Researcher: The target is prephenate dehydratase.

Target sequence: MNEIGRPDNDDRGGRTAFQGAPGAFSHEACVELRPWDEHVPFETFAEAIEAVKSGACDCALIPVENSTIGAVEPAATLVASAKLEQVADVWRPIQIALMALDGVEIGEIRTVSSHPVALRQCAGKLAAMGVEVVEAFDTAGAARAVAEGGDRSHAALAPLAAAEVYGLSVLRHDLQDSTENRTRFVLLARAAA

Starting minibinder: MADPEELARDIDELLRRVRRGEFSGRNFDEIREAIERILAEHGVDTDEESVDKYFAALLIQLL

Backbone model:
């Protein structure tokens, strides 16, 4: 059980803010760590933080550190200046799945797209598949493009949550070569009065 | 001396611009150039190491 910040006597769903697209790594973190909440996407970290301050959301789950690069800006600075309470933190490995249109078999895939970090983390397995690799700006966007494009020979690498969001079938789980690349998320909430 | 929160907000806004598709195709050079401009506007050193640090963080956050 990797859940954080669960209210002791209230199983009514609340709202967890995150920055990113539905199906992005931060969204998957919300799904795994706070499954009882609605997970509300914001375009910027400042907006996610403001949502907590205003009461639009009960908390925000924000990545502030990465094992390979250290502090993750701009989020680390914005969290430090937010005047919110950090009520929990957790390190999560970057976990990547291969996904495609429903009914597609892995042998039909000719092109795999994703964020450069995701592609690099799966390089060994992608090389074994003999596919063309195409860079995209993000993982969730690559998954959305597969879902919207209709090309059955295209797959995306993305967090498992993206498959549910965009209605894709998962061809393979855990394509990452290792779990050494990890991100630390903090859970922010208004301070108790 | 730079205001760290103001710099952070400008980089945060760059993330919005990237997600909205204001940068063409696979042109990460345009994003890197945008980072360099933001650092310069805040009086922060724009040497290769400093720009690389912000660029790497932005890539992780787009993940």
């Amino acid at each position: 059980m990797n859940e954080i910040g669960r209210p002791d006597n209230d199983d009514r769903g609340g709202r967890t803010a995150f920055q990113g697209a539905p199906g992005a790594f931060s969204h998957e973190a919300c799904v795994e760590l706070r499954p009882w909440d609605e997970h509300v996407p914001f375009e910027t970290f400042a907006e996610a933080i403001e949502a907590v301050k205003s009461g639009a959301c009960d908390c925000a789950l924000i990545p502030v550190e990465n094992s390979t690069i250290g502090a993750v800006e701009p989020a680390a600075t914005l969290v430090a200046s937010a005047k919110l309470e950090q009520v929990a933190d957790v390190w999560r490995p970057i976990q990547i799945a291969l996904m495609a249109l429903d009914g597609v078999e892995i042998g039909e895939i000719r092109t795999v797209s994703s964020h450069p970090v995701a592609l690099r983390q799966c390089a060994g397995k992608l090389a074994a598949m003999g596919v063309e690799v195409v860079e995209a700006f993000d993982t969730a966007g690559a998954a959305r493009a597969v879902a919207e494009g209709g090309d059955r020979s295209h797959a995306a690498l993305a967090p498992l949550a993206a498959a549910e969001v965009y209605g894709l079938s998962v061809l393979r789980h855990d394509l990452q070569d290792s779990t050494e690349n990890r991100t630390r998320f903090v859970l922010l909430a208004r301070a108790a009065a | 001396m730079a205001d760290p929160e103001e710099l952070a907000r400008d980089i945060d806004e760059l993330l919005r611009r990237v997600r909205r598709g204001e940068f063409s195709g696979r042109n990460f050079d345009e994003i890197r150039e945008a980072i360099e401009r933001i650092l310069a506007e805040h009086g922060v050193d724009t040497d290769e190491e400093s720009v690389d640090k912000y660029f790497a963080a932005l890539l992780i956050q787009l993940l």

Modeller: All the structures and changes in binding discussed here are a model's predictions, not measurements.

Researcher: With the starting design as the parent, what does the binder variant Glu5Tyr/Arg19Lys do?

Modeller: It is predicted to be harmless, with no gain, so the parent stays. Both swaps are in helix 1. Tyr5 keeps the glutamate's contact with target Ser81 and adds target Leu78, while Lys19, like the arginine, only grazes the target. Elsewhere, binder Ile60 leaves target Ile69 and binder Gln61 loses a hydrogen bond, which may offset the added packing.

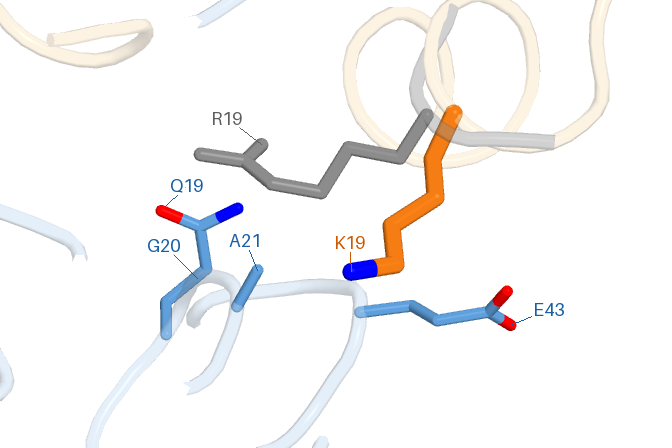
Arg19Lys near target Gln19, Gly20, Ala21 and Glu43, with the old side chain gray, the new one orange and target residues blue. The close-ups each come from a single predicted structure, whose polar contacts are dashed; the description keeps to bonds found in a majority of the models.

Researcher: What about Ile11Pro/Leu62Tyr?

Modeller: That variant is far less likely to bind, by the model. In the parent, Ile11 rests on target Pro74 and Leu62 skims the surface around target His115 and Phe137. The variant cannot be placed reliably, so its contacts are unknown. Proline lacks the backbone hydrogen a helix needs and plausibly disrupts helix 1, though the tyrosine may contribute.

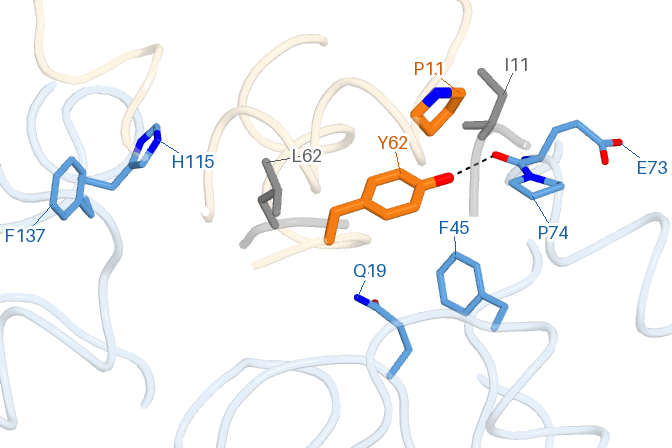
Ile11Pro/Leu62Tyr, with target residues including Pro74, His115 and Phe137.

Researcher: How does Tyr54Glu/Leu59Pro fare in helix 3?

Modeller: It is predicted to be harmful. Tyr54 lies against target Glu73, whereas Glu54, which shares that residue's charge, finds no lasting partner. Leu59 touches target His115 and hydrogen-bonds to it through the binder's backbone, but Pro59 sits on target Phe45 and Val72 instead. That suggests a shifted binder, perhaps from a distorted helix.

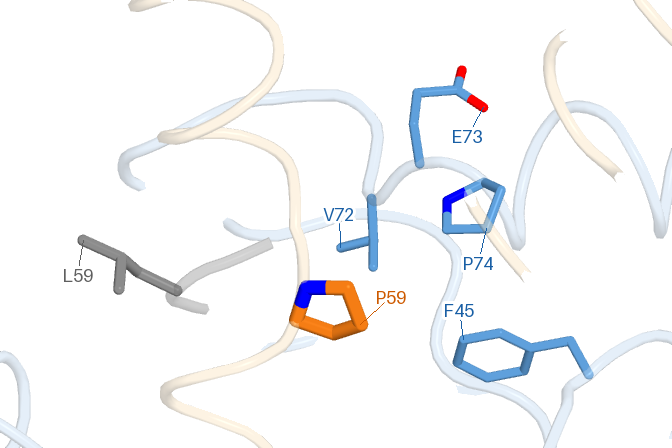
Leu59Pro near target Phe45, Val72, Glu73 and Pro74, with the old binder overlaid on the new pose.

Researcher: And Ala8Gln/Glu13Leu in helix 1?

Modeller: By the model, binding becomes much less likely. The small Ala8 nestles among target Pro74, Thr77 and Leu78, while Gln8 keeps only Pro74. Position 13 gives up a faint touch on target Thr44. Binder Asp12 also loses its hydrogen bonds to the backbone of target Phe45 and Ala46, so the longer glutamine may unseat this part of the helix, though neither swap appears alone.

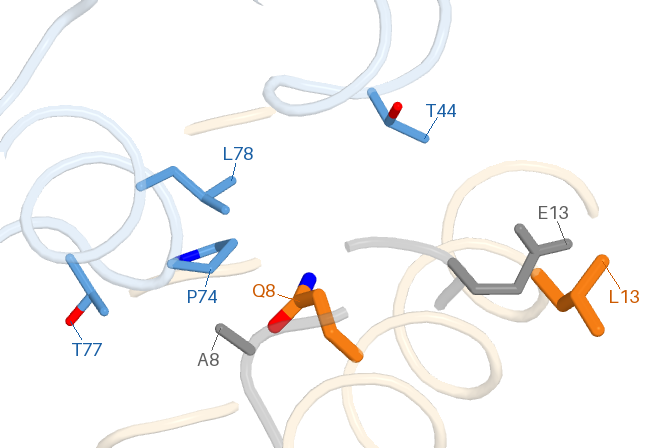
Ala8Gln/Glu13Leu beside target Thr44, Pro74, Thr77 and Leu78.

Researcher: What happens with Glu5Ser/Leu59Tyr?

Modeller: The prediction is that it is harmful. The short Ser5 hardly reaches target Ser81, which Glu5 leans on. Tyr59 touches target His115 and Val117, but the backbone hydrogen bond to His115 is gone, and binder Phe28 comes off target Phe137. The ring may fit poorly here, although either swap could be responsible.

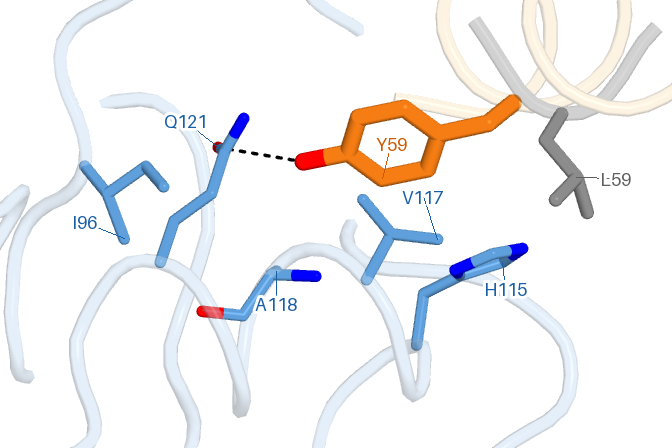
Leu59Tyr with target residues including His115, Val117 and Ala118.

Researcher: Where does Ala8Leu/Asp12Tyr come out?

Modeller: It is predicted to be severely harmful. The parent's Ala8 and Asp12, a helical turn apart, both press on target Pro74 and Leu78. The variant has no trustworthy placement to compare. Two larger side chains probably crowd this close-fitting face, and tyrosine cannot mimic the aspartate's short reach to the target backbone.

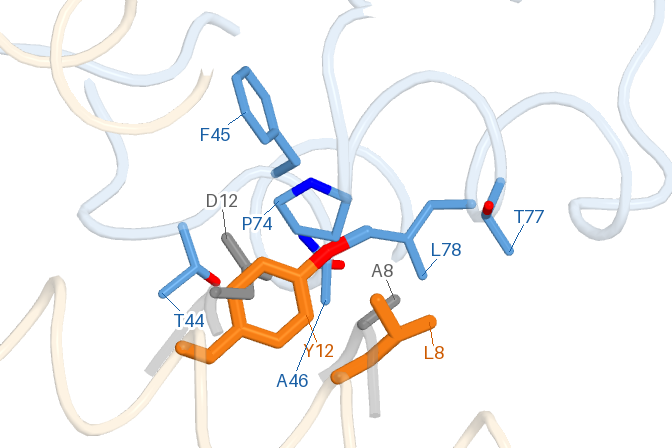
Ala8Leu/Asp12Tyr with target residues including Phe45, Ala46, Pro74 and Leu78.

Researcher: What does the model make of Glu5Asp/Leu15Glu?

Modeller: It finds this variant less likely to bind. Asp5 replaces packing against target Ser81 with a hydrogen bond to it. Further along helix 1, Leu15 covers target Phe45 and Pro74, and Glu15 only brushes them. Putting a charge against those nonpolar rings is the likelier cost.

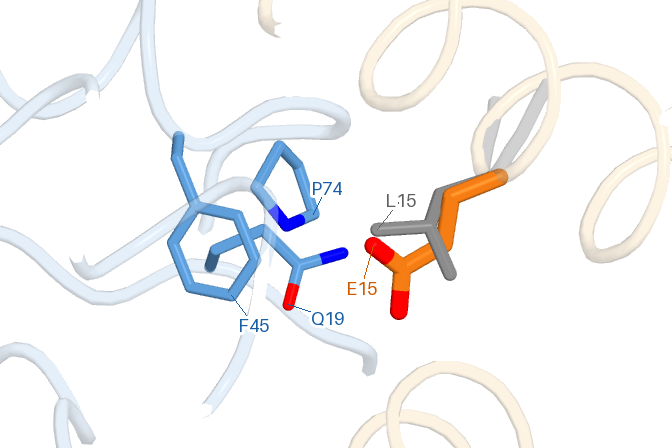
Leu15Glu beside target Gln19, Phe45 and Pro74.

Researcher: How about Ile60Leu/Leu62Gln, near the end of helix 3?

Modeller: Together they are predicted to be harmless, but bring no advantage and are not kept. Ile60 touches target Asn66, Ile69 and Val117, while Leu60 retains only Asn66. Gln62 settles against target His115 and Asp138 more closely than the leucine, and its backbone hydrogen-bonds to that of target Thr139. Gains and losses may cancel.

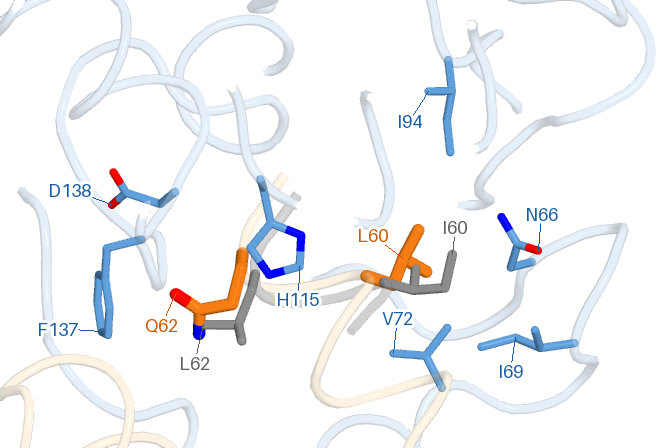
Ile60Leu/Leu62Gln with target residues including Asn66, Ile69, His115 and Asp138.

Researcher: What comes of Asp12Tyr/Phe28Tyr?

Modeller: It is predicted to be very harmful. Asp12 sits among target Thr44, Phe45, Pro74 and Leu78, hydrogen-bonding to the backbone of Phe45 and Ala46. Tyr12 loses those bonds and lies against target Glu43 and Thr44, while neighbouring helix 1 contacts slip. In the binder's loop, Tyr28 keeps the phenylalanine's contact with target Pro116 but loses Phe137. I suspect the missing aspartate matters most.

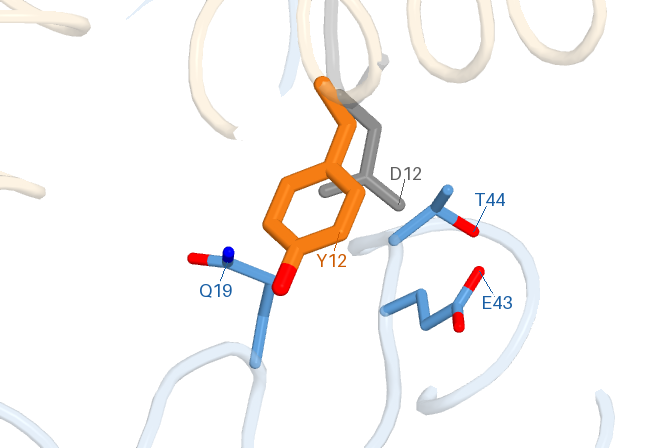
Asp12Tyr near target Gln19, Glu43 and Thr44, with the old binder overlaid on the new pose.

Researcher: What is the effect of Glu13Gln/Arg20Lys?

Modeller: By the model, it is about as likely to bind as the parent, which stays. Gln13 skims target Thr44 just as the glutamate does. Lys20 gives up the arginine's salt bridge to target Glu43, so that bridge looks dispensable, perhaps because binder Arg16 also pairs with Glu43.

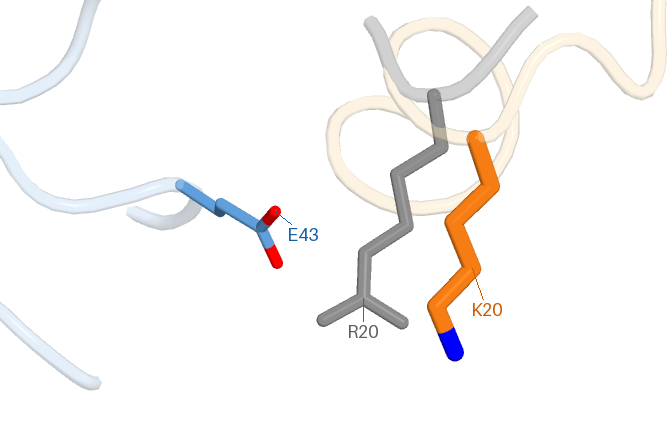
Arg20Lys beside target Glu43.

Researcher: And Asp12Asn/Arg26Lys?

Modeller: The model makes it far less likely to bind. Asn12 keeps only the contact with target Thr44, losing both backbone hydrogen bonds, and binder Leu15 leaves target Phe45. In the loop, Lys26 lies more loosely on target Glu135 than the arginine. Asparagine is nearly aspartate's size, so I infer that position 12 needs the charged carboxylate, a good acceptor for backbone NH groups, though the lysine's share is unknown.

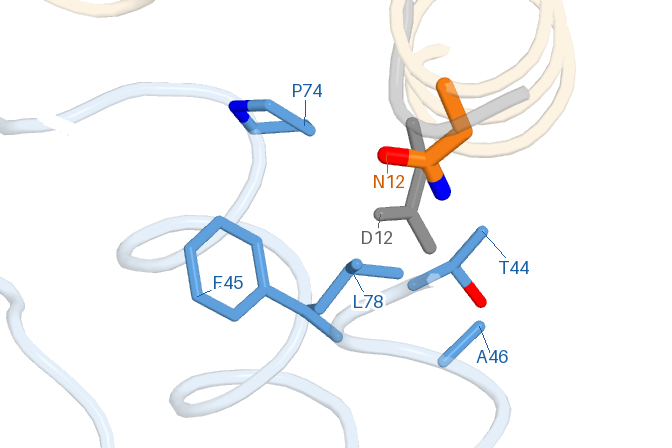
Asp12Asn among target Thr44, Phe45, Ala46, Pro74 and Leu78.

Researcher: What does Ala57Ser/Leu62Gln do in helix 3?

Modeller: It is predicted to be helpful, and this variant becomes the parent. Ser57 keeps the alanine's contact with target Val72, adds Glu73 and hydrogen-bonds to the Glu73 backbone. Gln62 replaces the loosely placed leucine, resting on target Phe137 and hydrogen-bonding to target Gln19. Binder Gln61 also gains a bond to the backbone of target Val72. Both new polar groups find partners, so either or both may explain the gain.

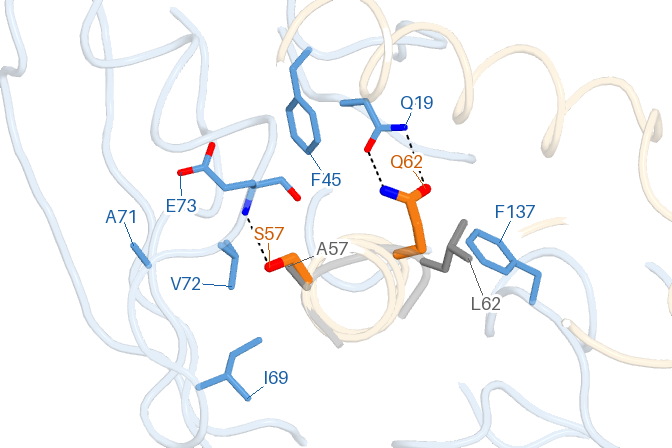
Ala57Ser/Leu62Gln with target residues including Gln19, Val72, Glu73 and Phe137.

Researcher: On that parent, how does Leu59Met/Gln61Leu fare?

Modeller: It is more likely to bind, by the model, and both swaps are carried forward. Leu59 here touches target His115, Pro116 and Phe137, whereas the flexible Met59 lies on His115 and Val117 without the backbone hydrogen bond. Leu61 covers target Phe45 and Val72 as the glutamine does, minus its bond to Val72. Binder Gln62 also loses its bond to target Gln19. A better nonpolar match may outweigh those losses, but the two swaps cannot be separated.

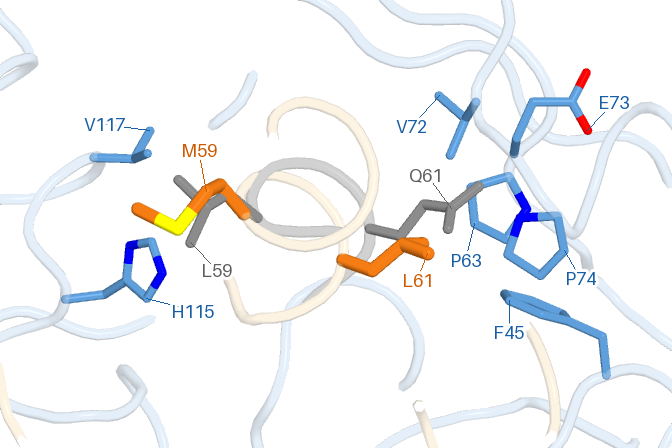
Leu59Met/Gln61Leu with target residues including Phe45, Val72, His115 and Val117.

Researcher: What about Gly25Glu/Ile60Phe?

Modeller: It is predicted to be neutral, so the parent stands. In the loop, Glu25 reaches target Phe137, where glycine has no stable contact. Phe60 keeps the isoleucine's partners, target Asn66 and Ile69, and adds Val72 and Thr183. However, binder Leu15 leaves target Pro74 and binder Ile31 leaves target Phe137, possibly cancelling the benefit.

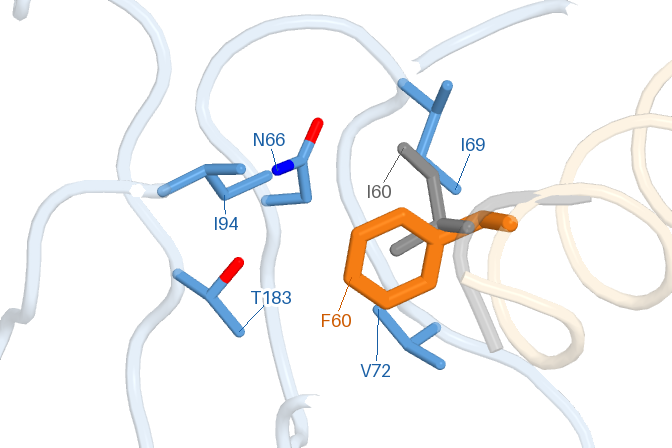
Ile60Phe among target Asn66, Ile69, Val72, Ile94 and Thr183.

Researcher: And Arg26Gly/Ile60Phe?

Modeller: The model sees little change in the likelihood of binding, and neither swap is kept. Gly26 drops the arginine's contact with target Glu135 and only grazes Phe137. Phe60 again reaches further than isoleucine, while binder Met59 comes off target His115 and binder Leu63 off target Ile94. It looks like another even trade.

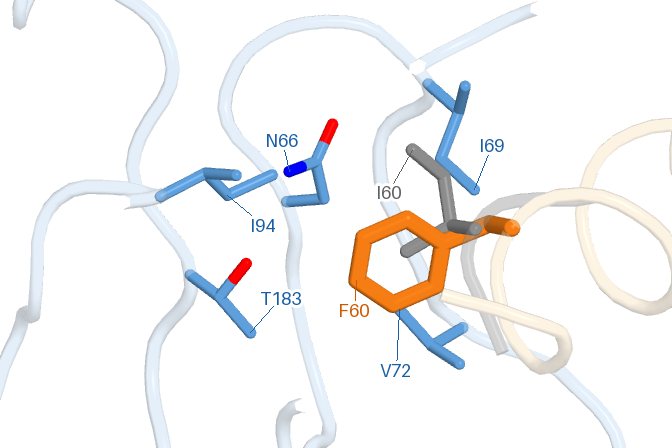
Ile60Phe with target residues including Asn66, Ile69, Val72 and Thr183.

Researcher: What happens with Asn27Asp/Arg32Tyr?

Modeller: It is predicted to be harmless, and the parent is unchanged. Position 27 in the loop and position 32 in helix 2 make no persistent contact with the target before or after, which probably explains their tolerance.

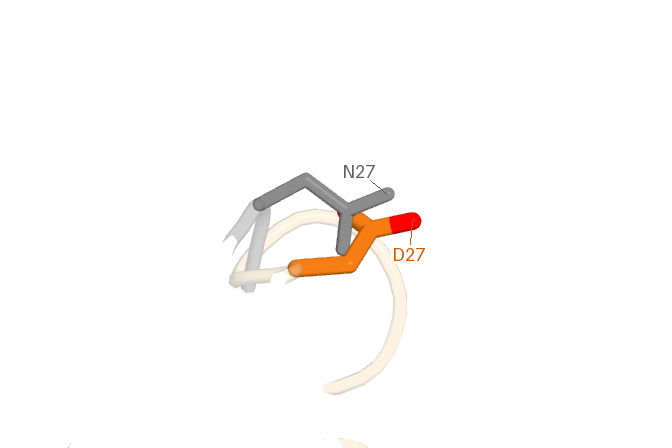
Asn27Asp, with no target residue near enough to draw.

Researcher: How does Phe55Tyr/Ile60Phe compare?

Modeller: It is about as likely to bind, by the model, and is not adopted. Neither ring at position 55 in helix 3 engages the target. Phe60 adds target Val72 and Thr183, but binder Leu15, Phe28 and Ile31 each lose a contact, so the larger ring may simply redistribute packing.

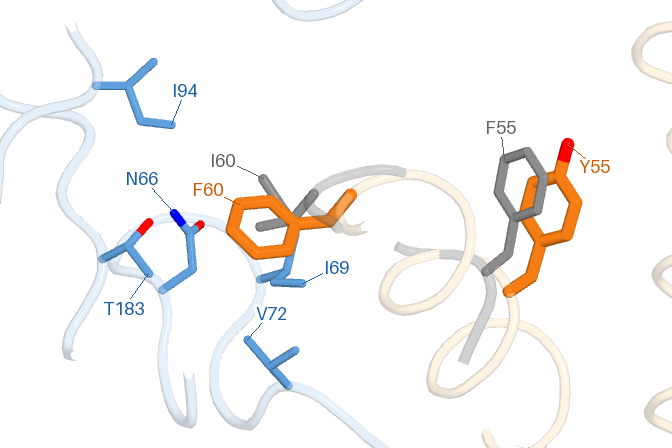
Phe55Tyr/Ile60Phe with target residues including Asn66, Ile69, Val72 and Thr183.

Researcher: What does Ile11Leu/Ile60Phe do?

Modeller: It is predicted to be harmless without helping, so the parent remains. Leu11 rests on target Pro74 as isoleucine does, suggesting that either aliphatic side chain serves. Phe60 makes the same extra contacts, while binder Ala56 leaves target Ile69 and binder Ile31 leaves target Phe137.

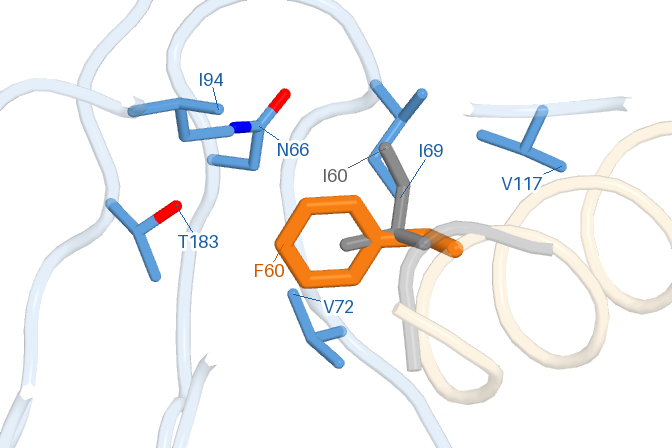
Ile60Phe with target residues including Asn66, Ile69, Val72, Val117 and Thr183.

Researcher: Which design comes out best overall?

Modeller: The one carrying Ala57Ser/Leu59Met/Gln61Leu/Leu62Gln. By the model, it is more likely to bind than the start, and its interface is predicted with confidence.

Final minibinder: MADPEELARDIDELLRRVRRGEFSGRNFDEIREAIERILAEHGVDTDEESVDKYFASLMILQL

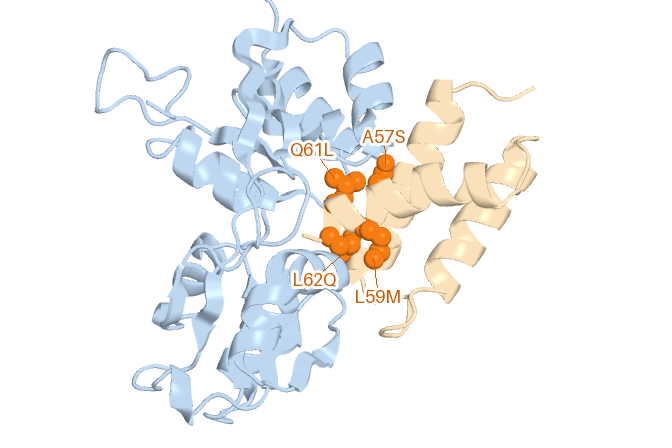
The final complex, with the target pale blue, the binder pale orange and the side chains changed from the start as orange spheres.

Researcher: So what does this target want from a binder?

Modeller: On helix 1, the predictions favor aspartate at position 12, bonded to the backbone of target Phe45 and Ala46. Every variant replacing it fares far worse, though always alongside another swap. Around it they favor a small residue at 8 and aliphatic ones at 11 and 15, over target Pro74 and Phe45. Binder Arg16 pairs with target Glu43 and Glu47, and binder Val18, Phe28 and Ile31 cover target Phe137, though their individual worth is untested.

On helix 3, the predictions favor two pairs: serine at 57, within reach of the target Glu73 backbone, with glutamine at 62, and methionine at 59, on target His115 and Val117, with leucine at 61, on target Phe45 and Val72. Position 60 tolerates several nonpolar side chains, with no evident reward for bulk. The predictions argue against proline in these helices, larger residues at 8 or 12 and a charge at 15, and more tentatively against glutamate at 54 or tyrosine at 59.